# Mutating a minibinder against a Bacillus transcriptional regulator

The target is a helix-turn-helix transcriptional regulator from Bacillus.

Target sequence: MTTLNVLEIGIRIRKMREQKLIKRDDFAESISTSVENLKRIENGNGLPSIELLVKISEKLNTSMESILLRDDNRNAELPSNMGVLISKLSPKGKKLLVNIANEIYKYETMSNTEE

Starting binder: SSENDSPELKKKKKELQERFEKKFKEAMVEAEEIAKDFAPEGTPEFEEQKNLLVSFLRFMKRYPEILAAQ

Every structure here is predicted, and every effect on binding is computed rather than measured.

## R19->K and A27->I

Problem: The starting binder cannot be placed reliably on the target, so the contacts of its helix 1 residues R19 and A27 are unknown. Do R19->K and A27->I help or harm predicted binding?

Solution: They harm it. The mutant has no reliable placement either, so contacts cannot tell us why. The starting design remains the incumbent, our best so far.

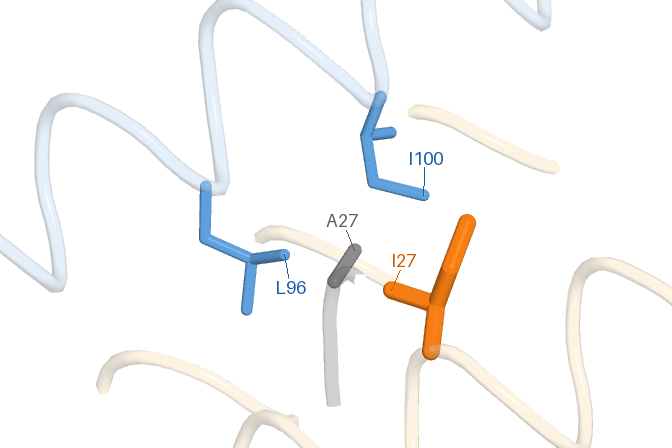
A27->I near target L96 and I100, with the old side chain gray, the new one orange and target residues blue. Each close-up shows one of several predicted models, with close polar atoms joined by dashes; the text counts only contacts that most of the models share.

## P64->F

Problem: Binder P64 sits in helix 2, its contacts equally uncertain. Would you call P64->F better, worse or a tie?

Solution: Far better, by prediction. The binder now docks convincingly, with F64 against target Y107. An aromatic partner probably suits that tyrosine, and removing proline may also steady the helix. This mutant becomes the incumbent.

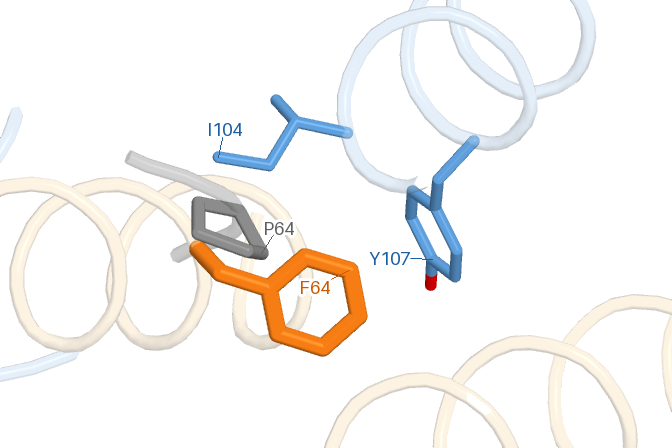
P64->F near target I104 and Y107, with the earlier binder superimposed on the mutant.

## L52->S

Problem: In binder helix 2, L52 rests against target L85, K88 and L89. Briefly, what does L52->S do to binding?

Solution: It impairs predicted binding. S52 reaches only target L85, and binder S55 loses target E77. Serine is probably too short and polar to cover this largely hydrophobic patch.

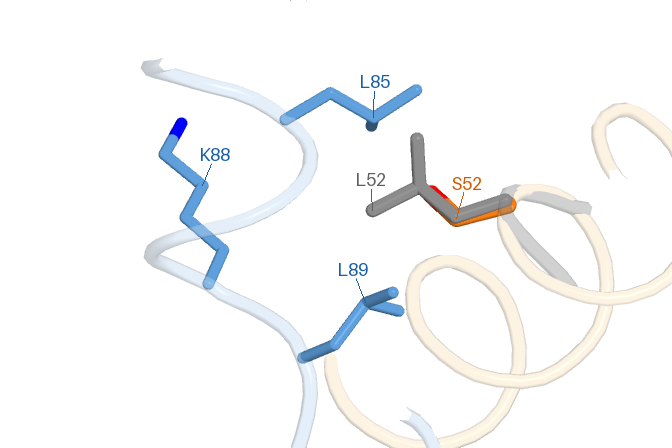
L52->S beside target L85, K88 and L89.

## F64->D

Problem: Binder F64 lies against target Y107. What is the expected outcome of F64->D?

Solution: Probably greatly diminished binding, and the binder no longer docks reliably. Since aspartate and proline both fare poorly, merely removing proline seems insufficient. The large nonpolar ring likely matters, and F64 stays.

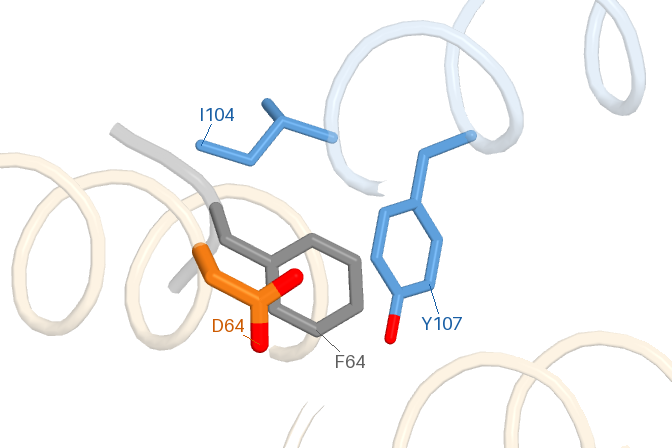
F64->D near target I104 and Y107.

## M60->L and R62->Y

Problem: In binder helix 2, M60 touches target L97, I100 and I104, while R62 touches target L69. Do M60->L and R62->Y give better predicted affinity than the incumbent has?

Solution: No, predicted affinity is poorer. Y62 keeps target L69, but L60 loses target L97. Binder S55 also parts from target E77 and L78, and binder F59 from target L53. Flexible methionine may fit better than branched leucine, though either mutation could be responsible.

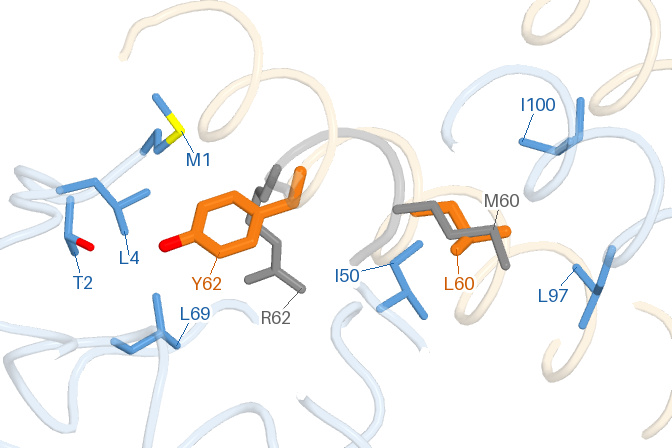
M60->L and R62->Y, with target residues including L69, L97 and I100.

## F56->Y

Problem: Binder F56, in helix 2, nestles among target L78, M82, L85, L89 and L97. Does F56->Y help or harm?

Solution: It harms predicted binding. Y56 hydrogen-bonds to the backbone of target M82 and I86 but loses L78 and L85, and the salt bridge from binder R58 to target E77 disappears. Accommodating a hydroxyl in this oily pocket apparently costs more than the hydrogen bonds repay.

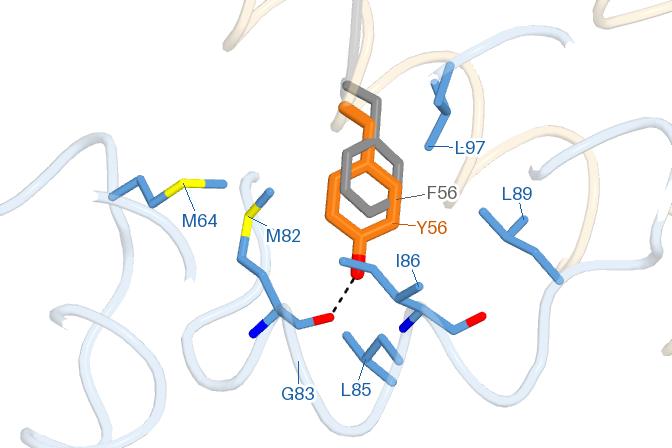
F56->Y among target M82, L85, I86, L89 and L97.

## I34->L and L67->K

Problem: Binder I34, in helix 1, meets target K92, G93 and L96. Binder L67, near the end of helix 2, meets target L47, Y107 and E108. Is I34->L with L67->K better, worse or a tie?

Solution: Worse, as modelled. L34 loses target G93 and K67 loses target L47, while other contacts shift in both directions. Lysine may be a poor partner for that leucine, but we cannot separate the two mutations.

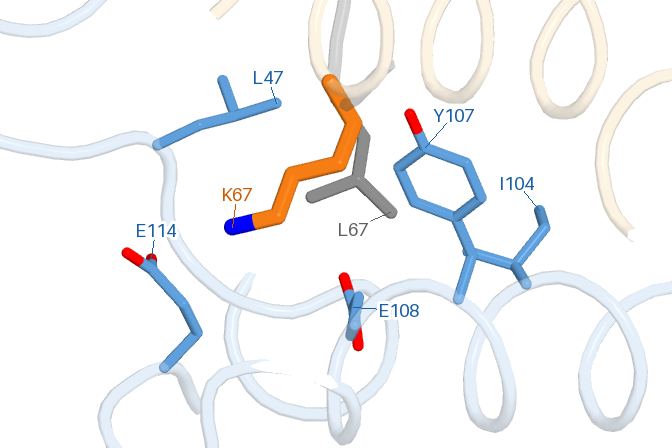
L67->K near target L47, Y107 and E108.

## I34->D and L67->I

Problem: The incumbent still has I34 against target K92, G93 and L96, and L67 against target L47, Y107 and E108. How do I34->D and L67->I affect binding?

Solution: They impair it, by prediction. I67 keeps the same partners. D34 hydrogen-bonds to target S90 but gives up G93 and L96, and binder Q49 loses its hydrogen bond to the backbone of target K88. Lost packing around position 34 is a plausible cause, though that mutation is not tested alone.

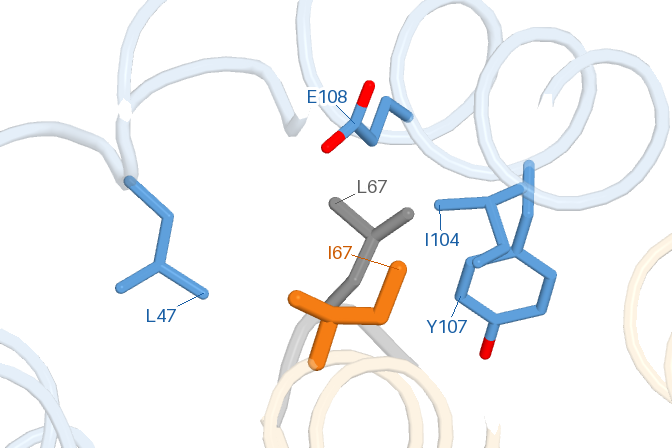
L67->I near target L47, Y107 and E108.

## Y63->M and L67->V

Problem: Binder Y63, in helix 2, contacts target L47, S49, I50, L68, I104 and E108, and hydrogen-bonds to E108 and the backbone of P48 and I50. Binder L67 covers target L47, Y107 and E108. What should we expect from Y63->M with L67->V?

Solution: Probably diminished binding. M63 only grazes target L69 and I104, and V67 loses target L47. Methionine cannot reproduce tyrosine's ring and hydroxyl, which likely matters, although the shorter valine may contribute.

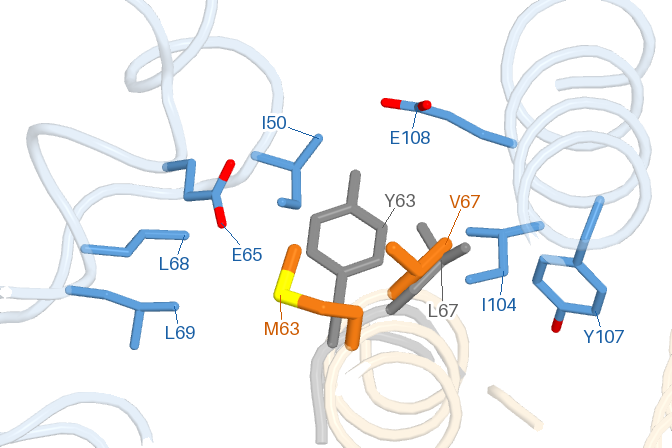
Y63->M and L67->V near target I50, L68, L69, I104, Y107 and E108.

## F59->A and R62->A

Problem: Binder F59, in helix 2, contacts target L53, M64, E65, L68 and L78, and binder R62 leans on target L69. Do F59->A and R62->A raise predicted affinity above the incumbent's?

Solution: No, it is predicted to be about equal, so the incumbent stays. A59 keeps only target M64, and A62 just brushes target L68 and L69. So much lost contact at so little cost suggests that neither large side chain is essential.

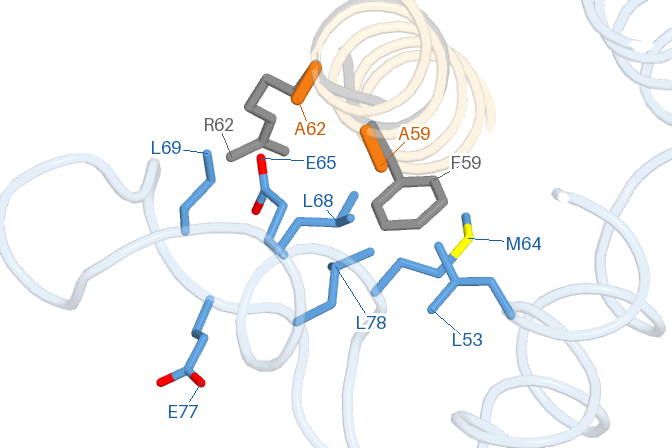
F59->A and R62->A near target L53, M64, E65, L68, L69 and L78.

## E48->Y and L67->M

Problem: Binder E48, in helix 2, forms a salt bridge with target K88, and binder L67 touches target L47, Y107 and E108. Do E48->Y and L67->M help or harm?

Solution: They harm computed binding. Y48 rests on target K88 without the charge pairing, and M67 trades target L47 for I104. Binder R58 also loses its salt bridge to target E77. Either mutation could account for the decline.

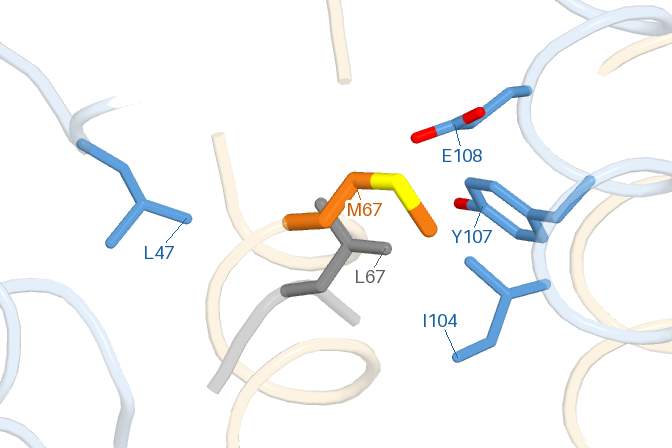
L67->M near target L47, I104, Y107 and E108.

## E48->D

Problem: Binder E48 pairs with target K88, and E48->D keeps its charge on a shorter side chain. Better, worse or a tie?

Solution: A predicted tie, and E48 stays. D48 makes no lasting target contact, and binder L52 also loses target K88. The salt bridge therefore seems to contribute little, as is common for charge pairs exposed to water.

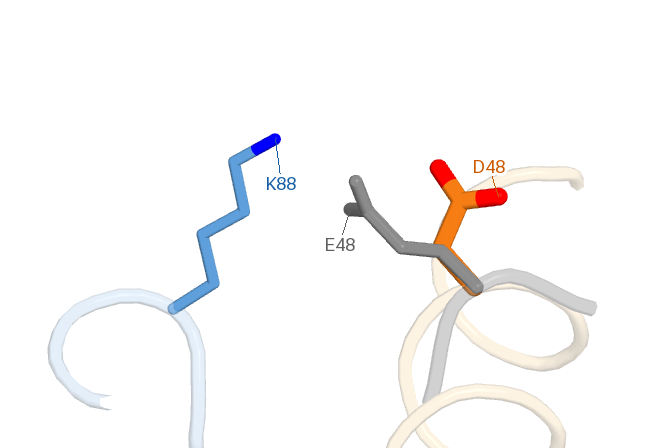
E48->D beside target K88.

## F59->V and E65->D

Problem: Binder F59 touches target L53, M64, E65, L68 and L78. The binder's own E65, also in helix 2, has no consistent target partner. Briefly, what do F59->V and E65->D do?

Solution: They improve predicted binding, and both enter the incumbent. V59 retains target M64, E65 and L78, while D65 still has no regular partner. A compact hydrophobic residue may sit more comfortably at 59, but this pair alone cannot assign the credit.

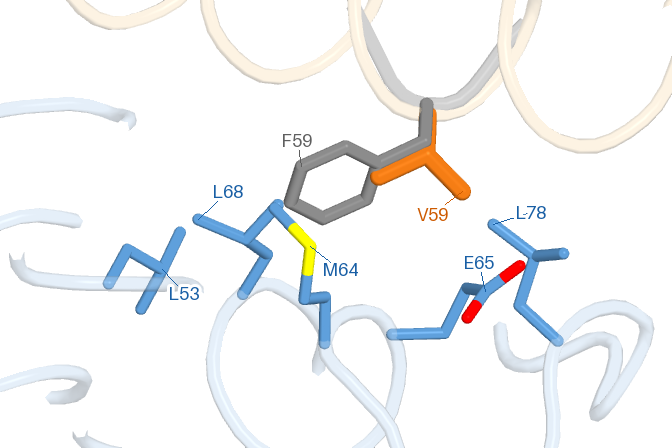
F59->V among target L53, M64, E65, L68 and L78.

## V59->I

Problem: Binder V59 now sits against target M64, E65 and L78. What is the expected outcome of V59->I?

Solution: Probably unchanged binding. I59 keeps target M64 and E65 and exchanges L78 for L68. The site appears to accept either branched side chain, and the incumbent keeps valine.

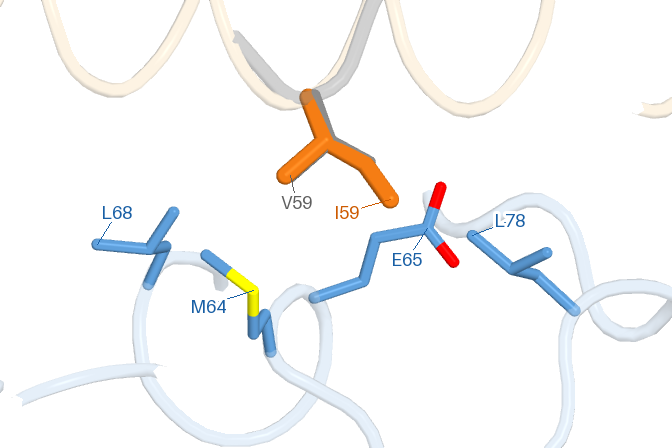
V59->I among target M64, E65, L68 and L78.

## R19->E and E45->P

Problem: Binder R19, in helix 1, forms a salt bridge with target E103 but lies near the positive target K106. Binder E45, in helix 2, has no stable target contact. Do R19->E and E45->P beat the incumbent's predicted affinity?

Solution: Yes, predicted affinity is better, and both are carried forward. E19 sits near the like-charged target E103, but binder K23 takes over the salt bridge. Binder Y63 loses its packing against target E108. Relief of repulsion from target K106 may help, or proline may favorably stiffen the early part of helix 2. The contacts do not settle it.

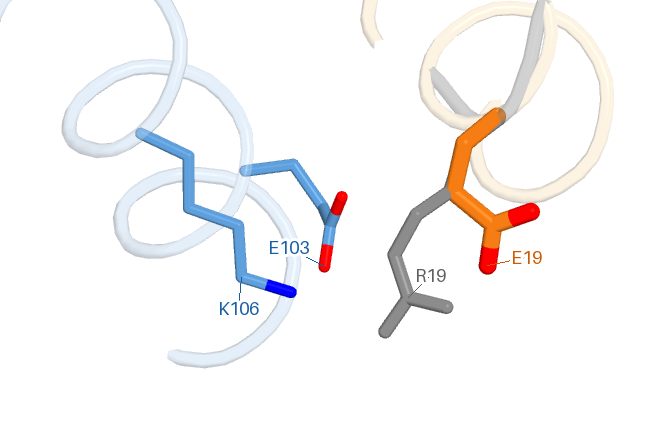
R19->E near target E103 and K106.

## R62->A

Problem: Binder R62 still leans on target L69. Does R62->A, by itself, help or harm?

Solution: Neither, really, in the prediction. A62 scarcely reaches target L69. Binder S55 loses target E77 and binder V59 loses target L78, while binder D37 gains packing against target K92. The arginine again looks dispensable, though the incumbent retains it.

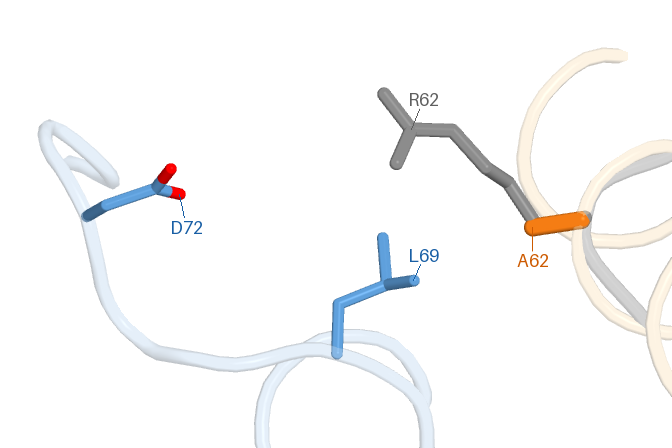
R62->A near target L69 and D72.

## Q17->E

Problem: Binder Q17, in helix 1, only skims target Y107. How would you tag Q17->E: better, worse or tie?

Solution: A tie, as computed. E17 packs against target Y107 and hydrogen-bonds to it, and binder D37 gains packing against target K92. The new bond may merely offset the cost of taking water from a carboxylate. Q17 stays.

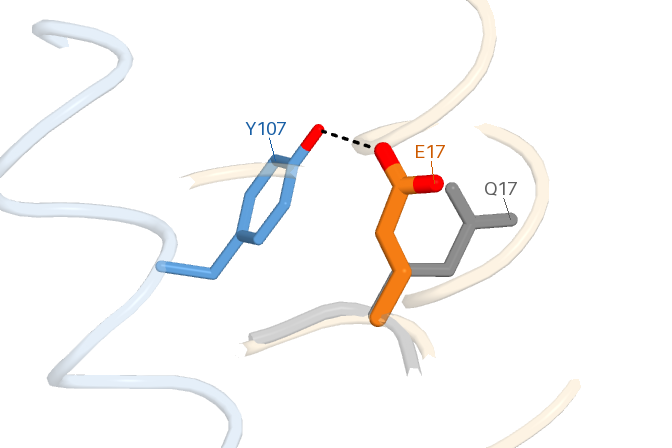
Q17->E beside target Y107.

## V59->F

Problem: Binder V59 contacts target M64, E65 and L78. V59->F restores the original ring while binder D65 remains. In brief, what happens to binding?

Solution: It is predicted to suffer. F59 reaches target I50, L53, M64, L68 and L78, but binder L52, M60 and Y63 lose target K88, A101 and L53, respectively. The ring may crowd the site and displace its neighbors. This isolated reversal supports valine as a source of the earlier gain.

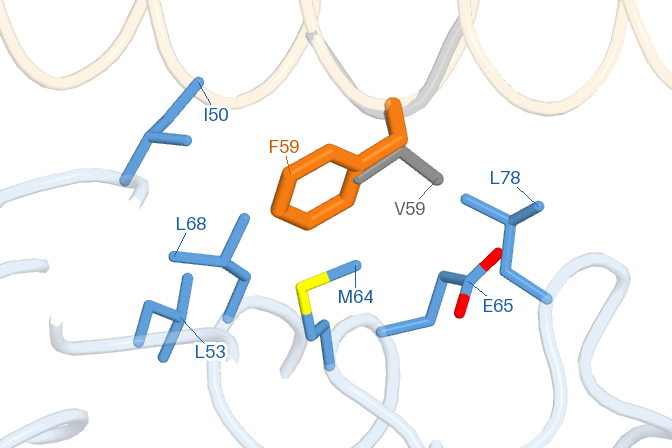
V59->F among target I50, L53, M64, E65, L68 and L78.

## L57->N

Problem: Binder L57, in helix 2, presses against target L97 and I100. What outcome do you expect from L57->N?

Solution: Probably greatly diminished binding, with no dependable docking left. Asparagine is close to leucine in size, but its polar amide likely suits this hydrophobic surface poorly, and it may also weaken the helix. L57 stays.

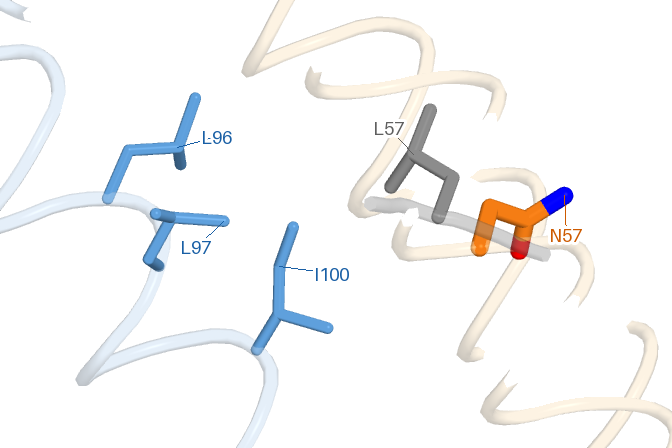
L57->N near target L96, L97 and I100.

## What this target wants from a binder

The best design overall carries R19->E, E45->P, F59->V, P64->F and E65->D. Its predicted binding is far better than the start's, and its interface is modelled with confidence.

Final binder: SSENDSPELKKKKKELQEEFEKKFKEAMVEAEEIAKDFAPEGTPPFEEQKNLLVSFLRVMKRYFDILAAQ

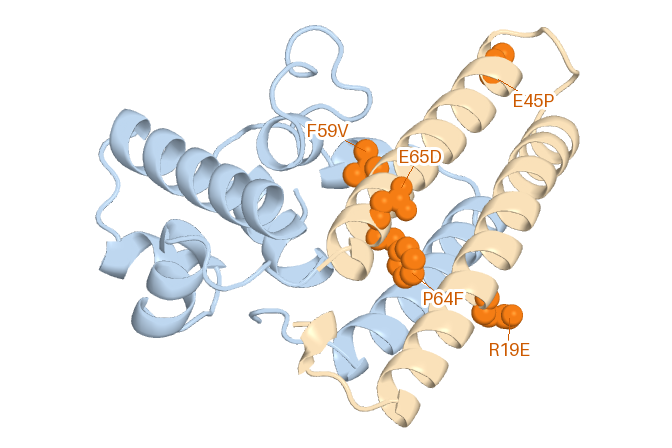
The whole final complex, with the target pale blue, the binder pale orange and side chains that differ from the start as orange spheres.

The predictions favor a largely hydrophobic face on binder helix 2. The strongest preferences are for phenylalanine at 64, against target Y107, and leucine at 57, against target L97 and I100. They also favor leucine at 52 beside target L85 and L89, phenylalanine at 56 in the pocket around target M82, and compact valine or isoleucine at 59 beside target M64.

Binder I34, M60 and L67 look worth keeping for their nonpolar packing, as does Y63 for its ring and hydrogen bonds, though each is changed only in paired mutants. Binder E19 and P45 are likewise favored only as a pair. There appears to be room to vary binder positions 17, 48 and 62.

The predictions argue against proline or aspartate at binder position 64, asparagine at 57, serine at 52, tyrosine at 56 and phenylalanine at 59. On the whole, they reward nonpolar side chains that fit their sites more than they reward extra bulk or added hydrogen bonds.